User: The target is a heavy-metal-associated domain-containing protein from Microbacteriaceae.

Target sequence: MQTQFTIAGMHCAHCEGRIQREVGAIEGVSEVSSDYRTGIVIVTSAKTVPTVAFAAAVDEAGYDLLDV

Starting nanobody, numbered sequentially: QVQLVESGGGLVQAGGSLRLSCAASGATASLRIVTWFRQAPGKEREFVAAVLLRSGFTTYLPSVKGRFTISRDNAKNTVYLQMSSLKPEDTAVYYCGGARRARGDSVEDYDYWGQGTQVTVSS

Co-folded model of the target and the binder:
């Protein structure tokens, strides 16, 4: 299944590695796609991931999760 | 060590409003997330709302979204839950949970807990 959310604070291509690492470490996540220019992150997972877990991973990466 | 103390519970009629407070003391710089849970008699403790303390990001149980608002006052080390349009189904003991690392919406994801505050909504 896929979930899409938007983050703020990711301003360059080099910054995408942190979001991909932190979100990819969430249990059940198999793929993370991000675009620093739009702030859009698309996550492929085997199961529903609670919103707070996405928010936590984004916060660990140093960014802000906008509305999901 | 962080101590959490809830307050603001009470008896209120359906349709009414109440504001809960979760005051944190001790090593509060280590807190990353504060979350409200509730537990009705005979039920499991249920996620209600969370706030990330750095960014202010909030998320809610769908059945309370639009009625409850979680907020923070970092200068006072206090998190609030403003409850509006209360229903008898909201009757529960409300707990605040805190964590040094935000992980999820399960009881096991939180390191610190308050003692709870009773909210009773009469019809």
């Amino acid at each position: 299944m896929q979930t899409q959310f938007t983050i703020a604070g990711m301003h360059c291509a080099h910054c995408e590695g942190r979001i991909q690492r932190e979100v990819g470490a969430i249990e059940g996540v198999s793929e993370v796609s991000s675009d620093y220019r739009t702030g859009i992150v698309i996550v492929t997972s085997a199961k529903t991931v609670p919103t707070v877990a996405f928010a936590a991973a984004v916060d660990e990466a140093g960014y802000d999760l906008l509305d999901v | 060590q962080v101590q959490l103390v809830e307050s603001g519970g009470g008896l209120v009629q359906a349709g009414g409003s109440l504001r809960l407070s979760c005051a944190a003391s001790g090593a509060t710089a280590s807190l990353r997330i504060v979350t409200w849970f509730r537990q009705a008699p005979g039920k499991e403790r249920e996620f209600v709302a969370a706030v990330l303390l750095r960014s202010g990001f909030t998320t809610y149980l769908p059945s309370v979204k639009g009625r409850f608002t979680i907020s923070r006052d970092n200068a006072k080390n206090t998190v609030y839950l403003q409850m509006s349009s209360l229903k008898p189904e909201d009757t529960a003991v409300y707990y605040c949970g805190g964590a040094r690392r935000a992980r999820g919406d399960s009881v096991e994801d939180y390191d610190y807990w308050g003692q709870g505050t009773q909210v009773t909504v009469s019809s």

Expert: All structures and changes in binding described here are computed predictions, with no measurement to confirm them.

User: What does R54A/R103S do to the nanobody?

Expert: In CDR2, R54 forms salt bridges with target D59 and D64 and hydrogen-bonds to the target's Y63 backbone. In CDR3, R103 grazes target A53 and A56. The mutant is predicted to bind far worse. No reliable pose emerges, perhaps because alanine cannot pair with the acidic patch, though neither replacement is isolated.

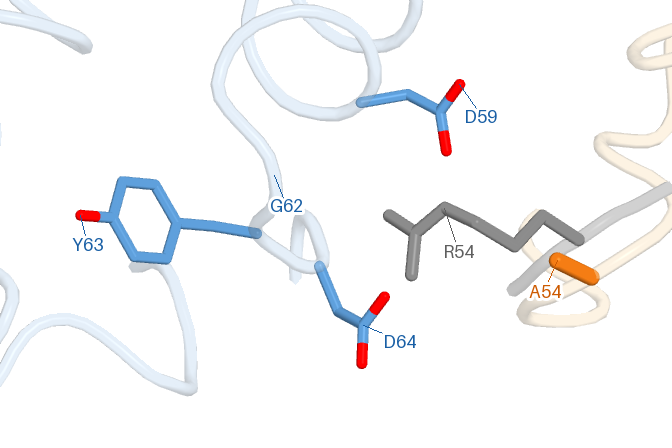
R54A beside target D59, Y63 and D64, with the old side chain gray, the new one orange and target residues blue. Only one of the repeated predictions is pictured each time, with dashes for its possible hydrogen bonds; some don't hold up in repeat predictions, and the text doesn't count them.

User: And F57L?

Expert: F57, in CDR2, rests against target T51, A55 and L65. Predicted binding is reduced. The pose is uncertain, but leucine probably covers this largely nonpolar patch less fully than a ring.

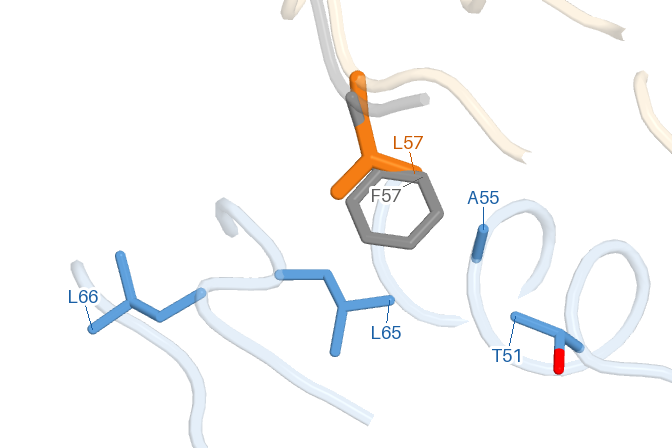
F57L near target T51, A55 and L65.

User: What about R32K/S55E?

Expert: R32, in CDR1, forms salt bridges with target D59 and E60, while S55, in CDR2, brushes target D64. The predicted effect is strongly negative, with no dependable pose. Lysine keeps the positive charge, so repulsion between the new glutamate and target D64 is one possible cause.

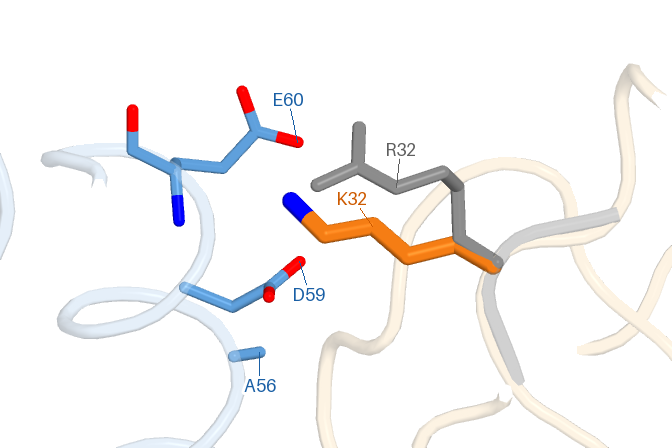
R32K overlaid on the parent's pose, near target D59 and E60.

User: How does R54K/G104W fare?

Expert: R54 pairs with target D59 and D64, and G104, in CDR3, lightly touches target V52 and A53. Predicted binding is greatly reduced, and the pose is unresolved. Lysine may miss arginine's hydrogen-bond geometry, or tryptophan may not fit where glycine sits.

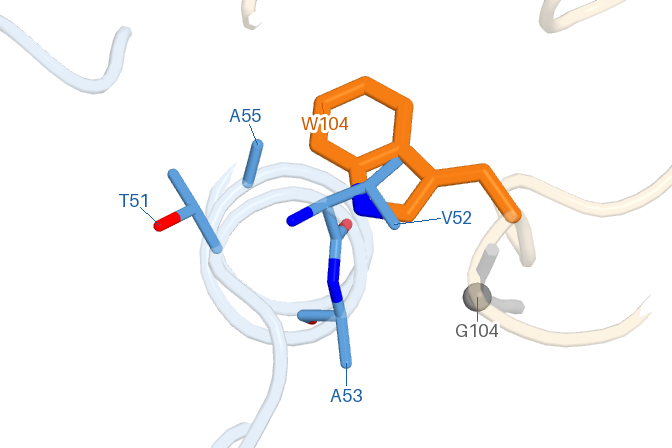
G104W overlaid on the parent's pose, near target V52 and A53.

User: And R32Y/F57M?

Expert: R32 pairs with target D59 and E60, and F57 covers target T51, A55 and L65. This mutant is predicted to bind worse. It has no trustworthy pose, and either the lost charge or the lost phenyl ring could contribute.

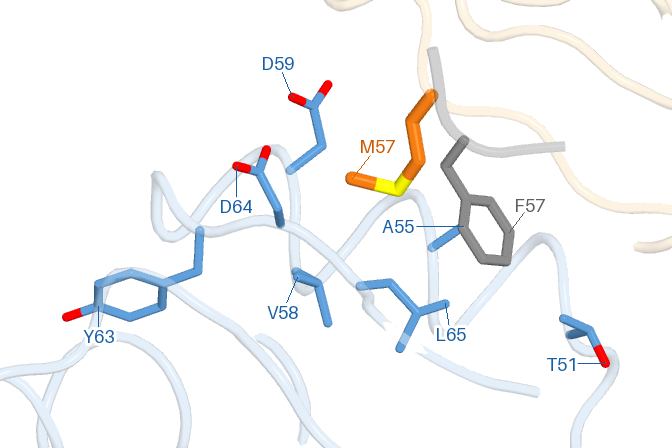
F57M near target T51, A55 and L65.

User: What happens with S55V/F57L?

Expert: S55 skims target D64, next to the target L65 patch under F57. The predicted effect is strongly negative, without a reliable pose. The drop exceeds that of F57L alone, suggesting that a branched, nonpolar valine is unwelcome beside the acid.

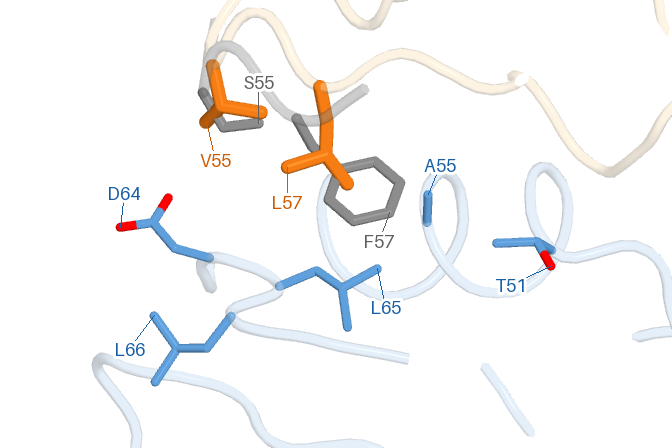
S55V/F57L near target A55, D64 and L65.

User: What about R54L/F57M?

Expert: R54 bridges to target D59 and D64, while F57 lies on target T51, A55 and L65. Predicted binding falls sharply. The pose is doubtful, possibly because CDR2 gives up charge pairing and aromatic packing together.

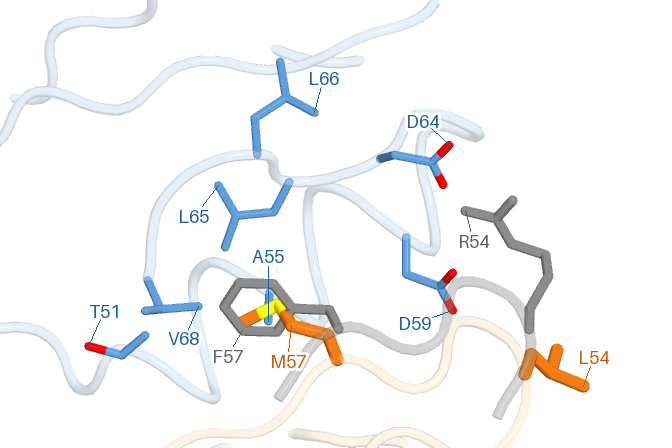
R54L/F57M near target A55, D59, D64 and L65.

User: And R101S?

Expert: R101, in CDR3, only just reaches target E22 and E60. Predicted binding is essentially unchanged, so the starting design remains the parent. Serine makes no lasting contact, suggesting that this arginine contributes little here.

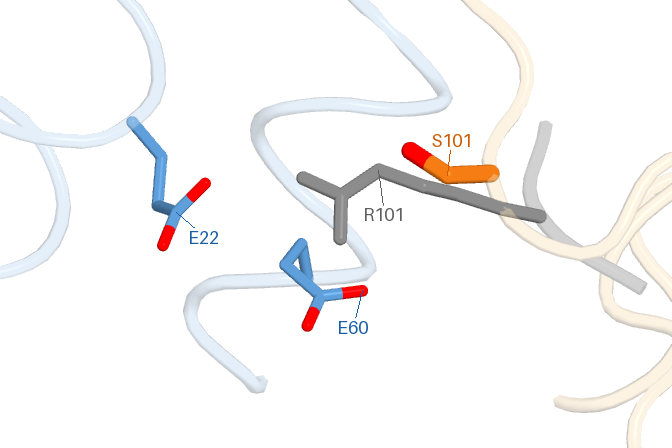
R101S near target E22 and E60.

User: What does R32L/F57L do?

Expert: R32 pairs with target D59 and E60, and F57 sits against target T51, A55 and L65. The mutant is predicted to bind far worse, with no clear pose. Since F57L alone costs less, leucine at binder position 32 seems to add harm, perhaps by facing acids without any polar group.

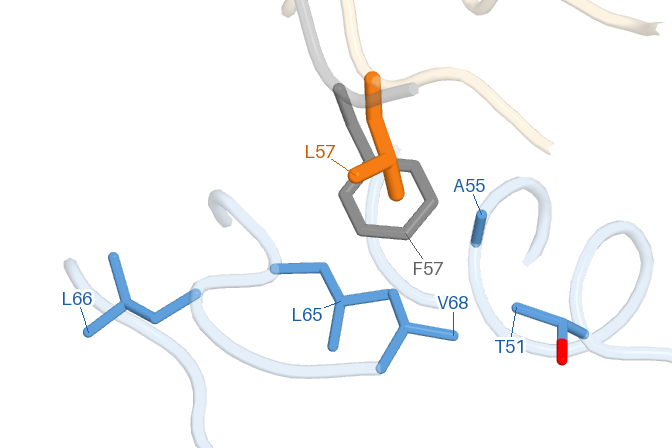
F57L near target T51, A55 and L65.

User: How about L52R?

Expert: Binder L52, in CDR2, leans on target A55 and D59. The predicted effect is strongly negative. No convincing pose results, and arginine is probably too long for this spot despite the nearby acids.

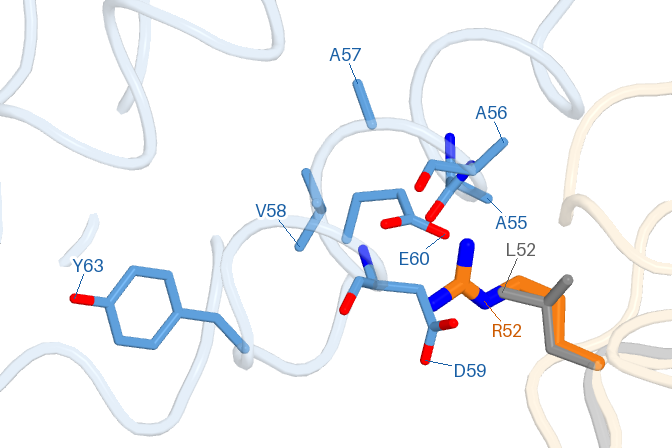
L52R overlaid on the parent's pose, near target A55, A56 and D59.

User: And T59Q/D105L?

Expert: Binder T59, in CDR2, touches target V52, and D105, in CDR3, touches target P50 and V52. Predicted binding is about unchanged, and neither replacement is kept. Q59 hydrogen-bonds to the backbone of target V52, which binder L105 and L52 also contact. However, R32 loses target D59, and R54 loses target Y63 and D64, so gains and losses may cancel.

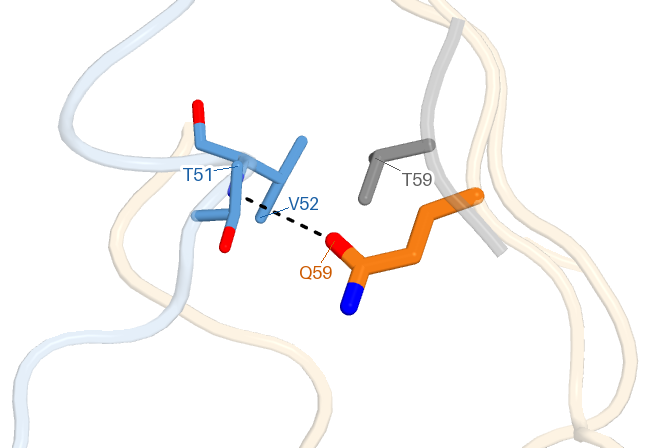
T59Q near target T51 and V52.

User: What about D105W?

Expert: D105 lies against target P50 and V52. Predicted binding is much reduced, leaving no reliable pose. Leucine is tolerated here alongside T59Q, so tryptophan's bulk is a likelier cause than the lost charge.

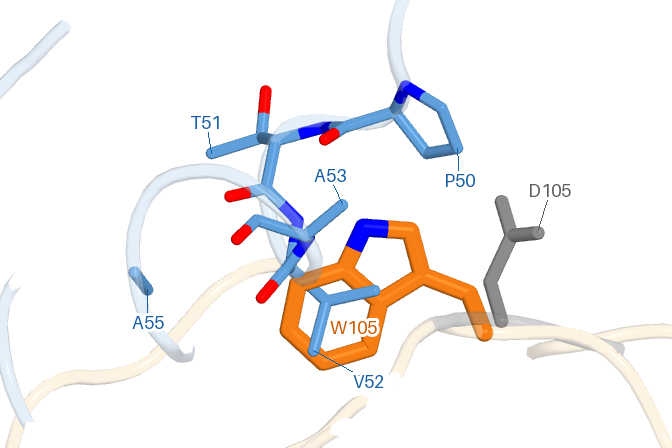
D105W overlaid on the parent's pose, near target P50 and V52.

User: How does R32Q/A102V fare?

Expert: R32 pairs with target D59 and E60, while A102, in CDR3, touches target A56. The mutant is predicted to bind better and becomes the parent. The pose shifts: Q32 has no steady contact, V102 and L52 each meet target V52 and A56, and I33 reaches target V52. R54 lets go of target Y63 and D64. Broader hydrophobic packing on the helix may outweigh the lost salt bridges, though neither replacement can be credited alone.

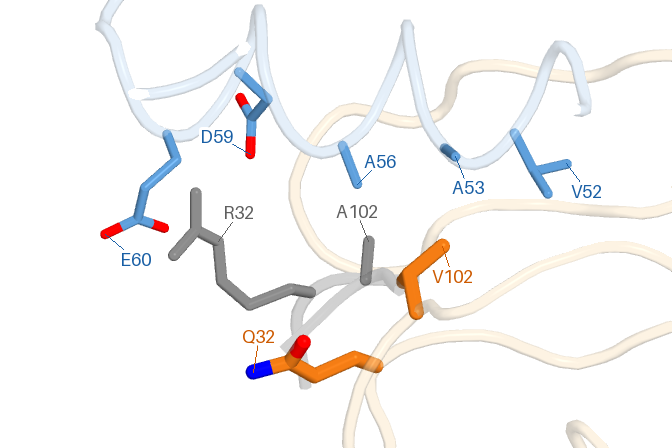
R32Q/A102V near target V52, A56, D59 and E60.

User: And R54G/T59W?

Expert: In this parent, R54 pairs with target D59 and E60, and binder T59 grazes target T51 and V52. The predicted effect is negative. In a shifted pose, W59 covers target T51, V52 and A55, but G54 holds no contact, and binder I33 and L52 both lose target V52. The new packing apparently cannot repay these losses.

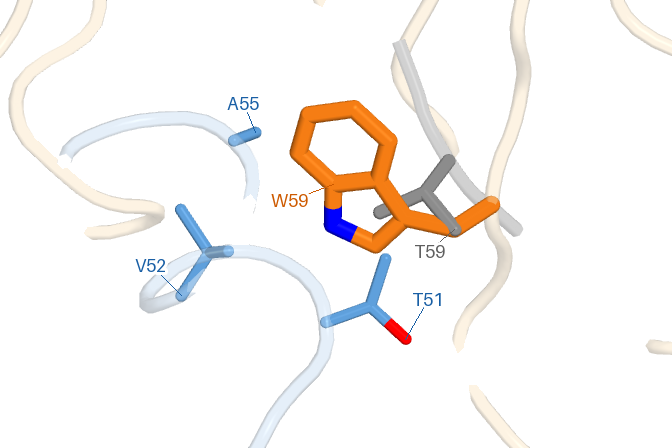
T59W near target T51, V52 and A55.

User: What about L52V?

Expert: Binder L52 now contacts target V52, A55 and A56. Predicted binding is greatly improved, making this the parent. The pose moves again, setting the new valine against target D59, while Q32 gains hydrogen bonds to target D59 and the target's A56 backbone. R54 loses target E60, and V102 loses target V52. The shorter side chain probably lets the helix settle against CDR1, where glutamine's amide can find partners.

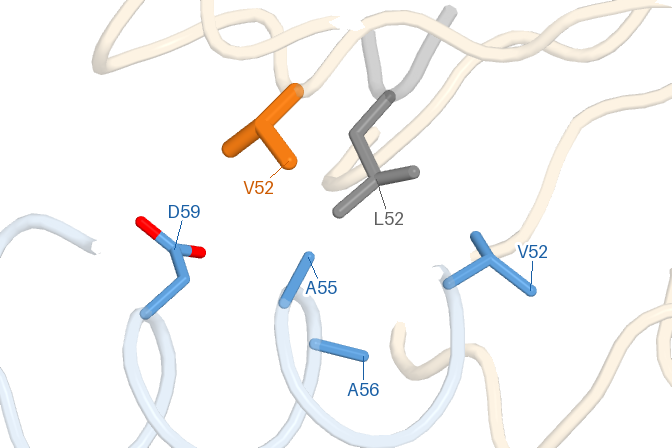
Binder L52V near target V52, A55, A56 and D59.

User: And R103A?

Expert: R103 only brushes target A53. The predicted effect is neutral, and the parent stays. Alanine brushes the same residue, so the long charged side chain seems dispensable.

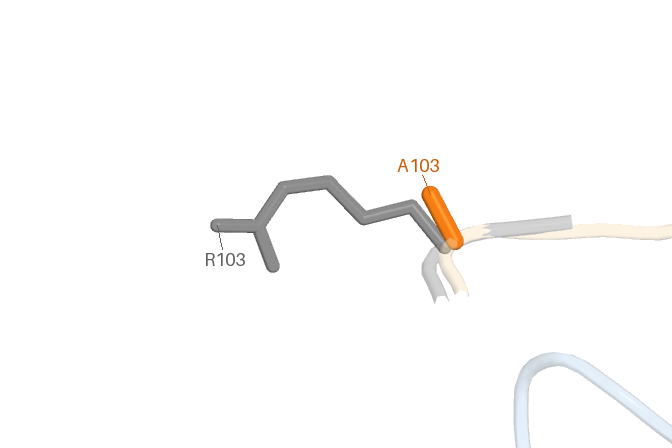
R103A, with no target residue close enough to draw.

User: What does R103W/S106E do?

Expert: R103 skims target A53, and S106, also in CDR3, has no stable contact. Predicted binding is improved, and both replacements join the parent. W103 reaches target A25 and I26, while E106 stays unengaged. R100 takes over the salt bridge to target E60 from R101, and V102 regains target V52. The indole's new hydrophobic contact is a plausible reason, although a contribution from E106 cannot be excluded.

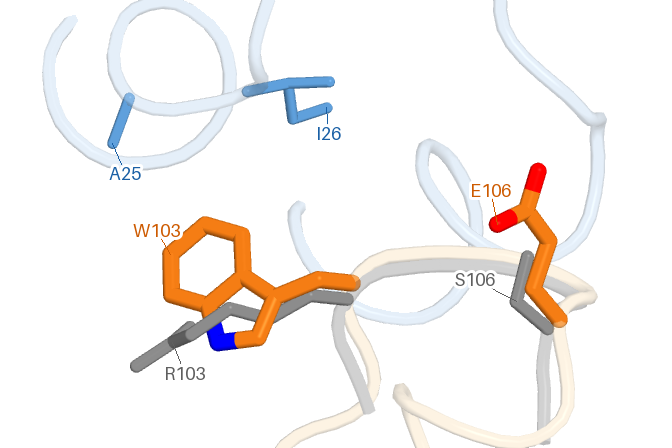
R103W/S106E with target A25 and I26.

User: How about S55R/G104L?

Expert: S55 grazes target D64, and G104 lightly touches target P50, V52 and A53. The mutant is predicted to bind far worse, with no dependable pose. Every mutant enlarging either residue fares badly, suggesting limited room or strained loops, though neither position is changed alone.

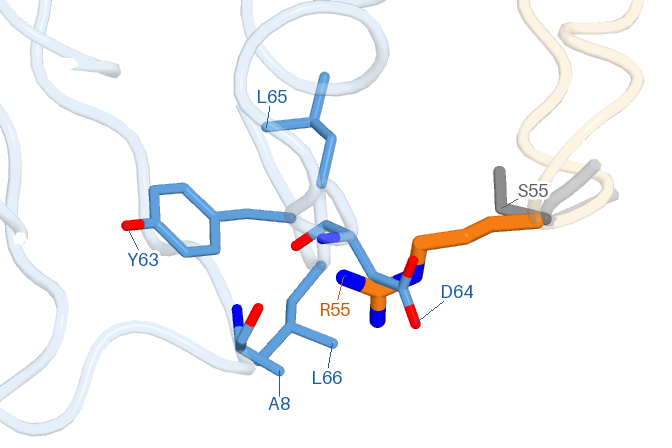
S55R overlaid on the parent's pose, near target Y63, D64 and L65.

User: And R100D/R101S?

Expert: R100 forms a salt bridge with target E60, while R101 now pairs with target E22 and rests against target E60. The predicted effect is strongly negative, so the parent stays. The pose is uncertain, but aspartate likely repels target E60. R101S may also cost more than before, now that its arginine is engaged.

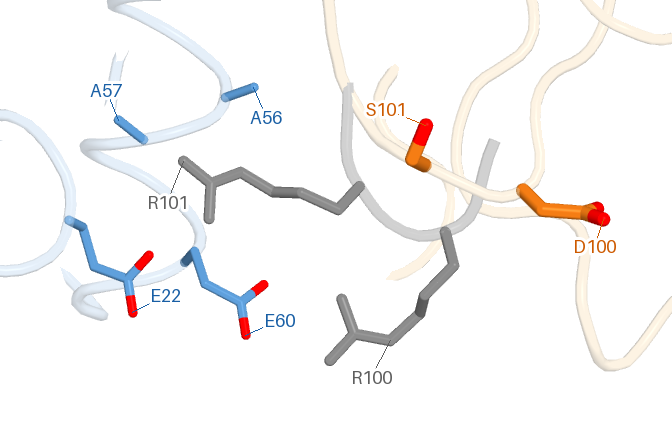
R100D/R101S near target E22 and E60.

User: Which design is best overall, and what does this target want?

Expert: R32Q/L52V/A102V/R103W/S106E is predicted to bind far better than the start, with a confidently modelled interface.

Its sequence is: QVQLVESGGGLVQAGGSLRLSCAASGATASLQIVTWFRQAPGKEREFVAAVVLRSGFTTYLPSVKGRFTISRDNAKNTVYLQMSSLKPEDTAVYYCGGARRVWGDEVEDYDYWGQGTQVTVSS

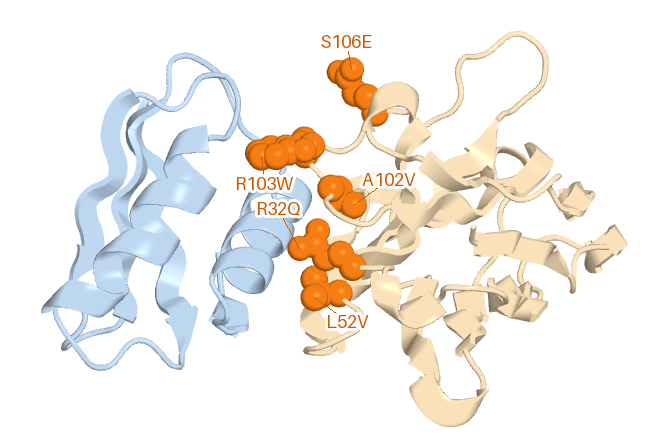
The final complex, with the target pale blue, the binder pale orange and side chains that differ from the start as orange spheres.

The predictions favor hydrophobic packing bordered by positive charge. Binder I33, F47, T59 and V102 gather around target V52, aromatic F57 covers target T51, A55 and L65, and W103 extends to target A25 and I26. Arginines meet the acids: R54 pairs with target D59 and D64, R100 with target E60, and R101 with target E22. A compact valine at binder position 52 gives the clearest single gain, accompanied by hydrogen bonds from glutamine at 32.

The predictions disfavor arginine at binder position 52, leucine at 57 and tryptophan at 105. Less certainly, because the evidence comes from paired replacements, they also argue against replacing R54, enlarging S55 or G104, or reversing the charge at 100.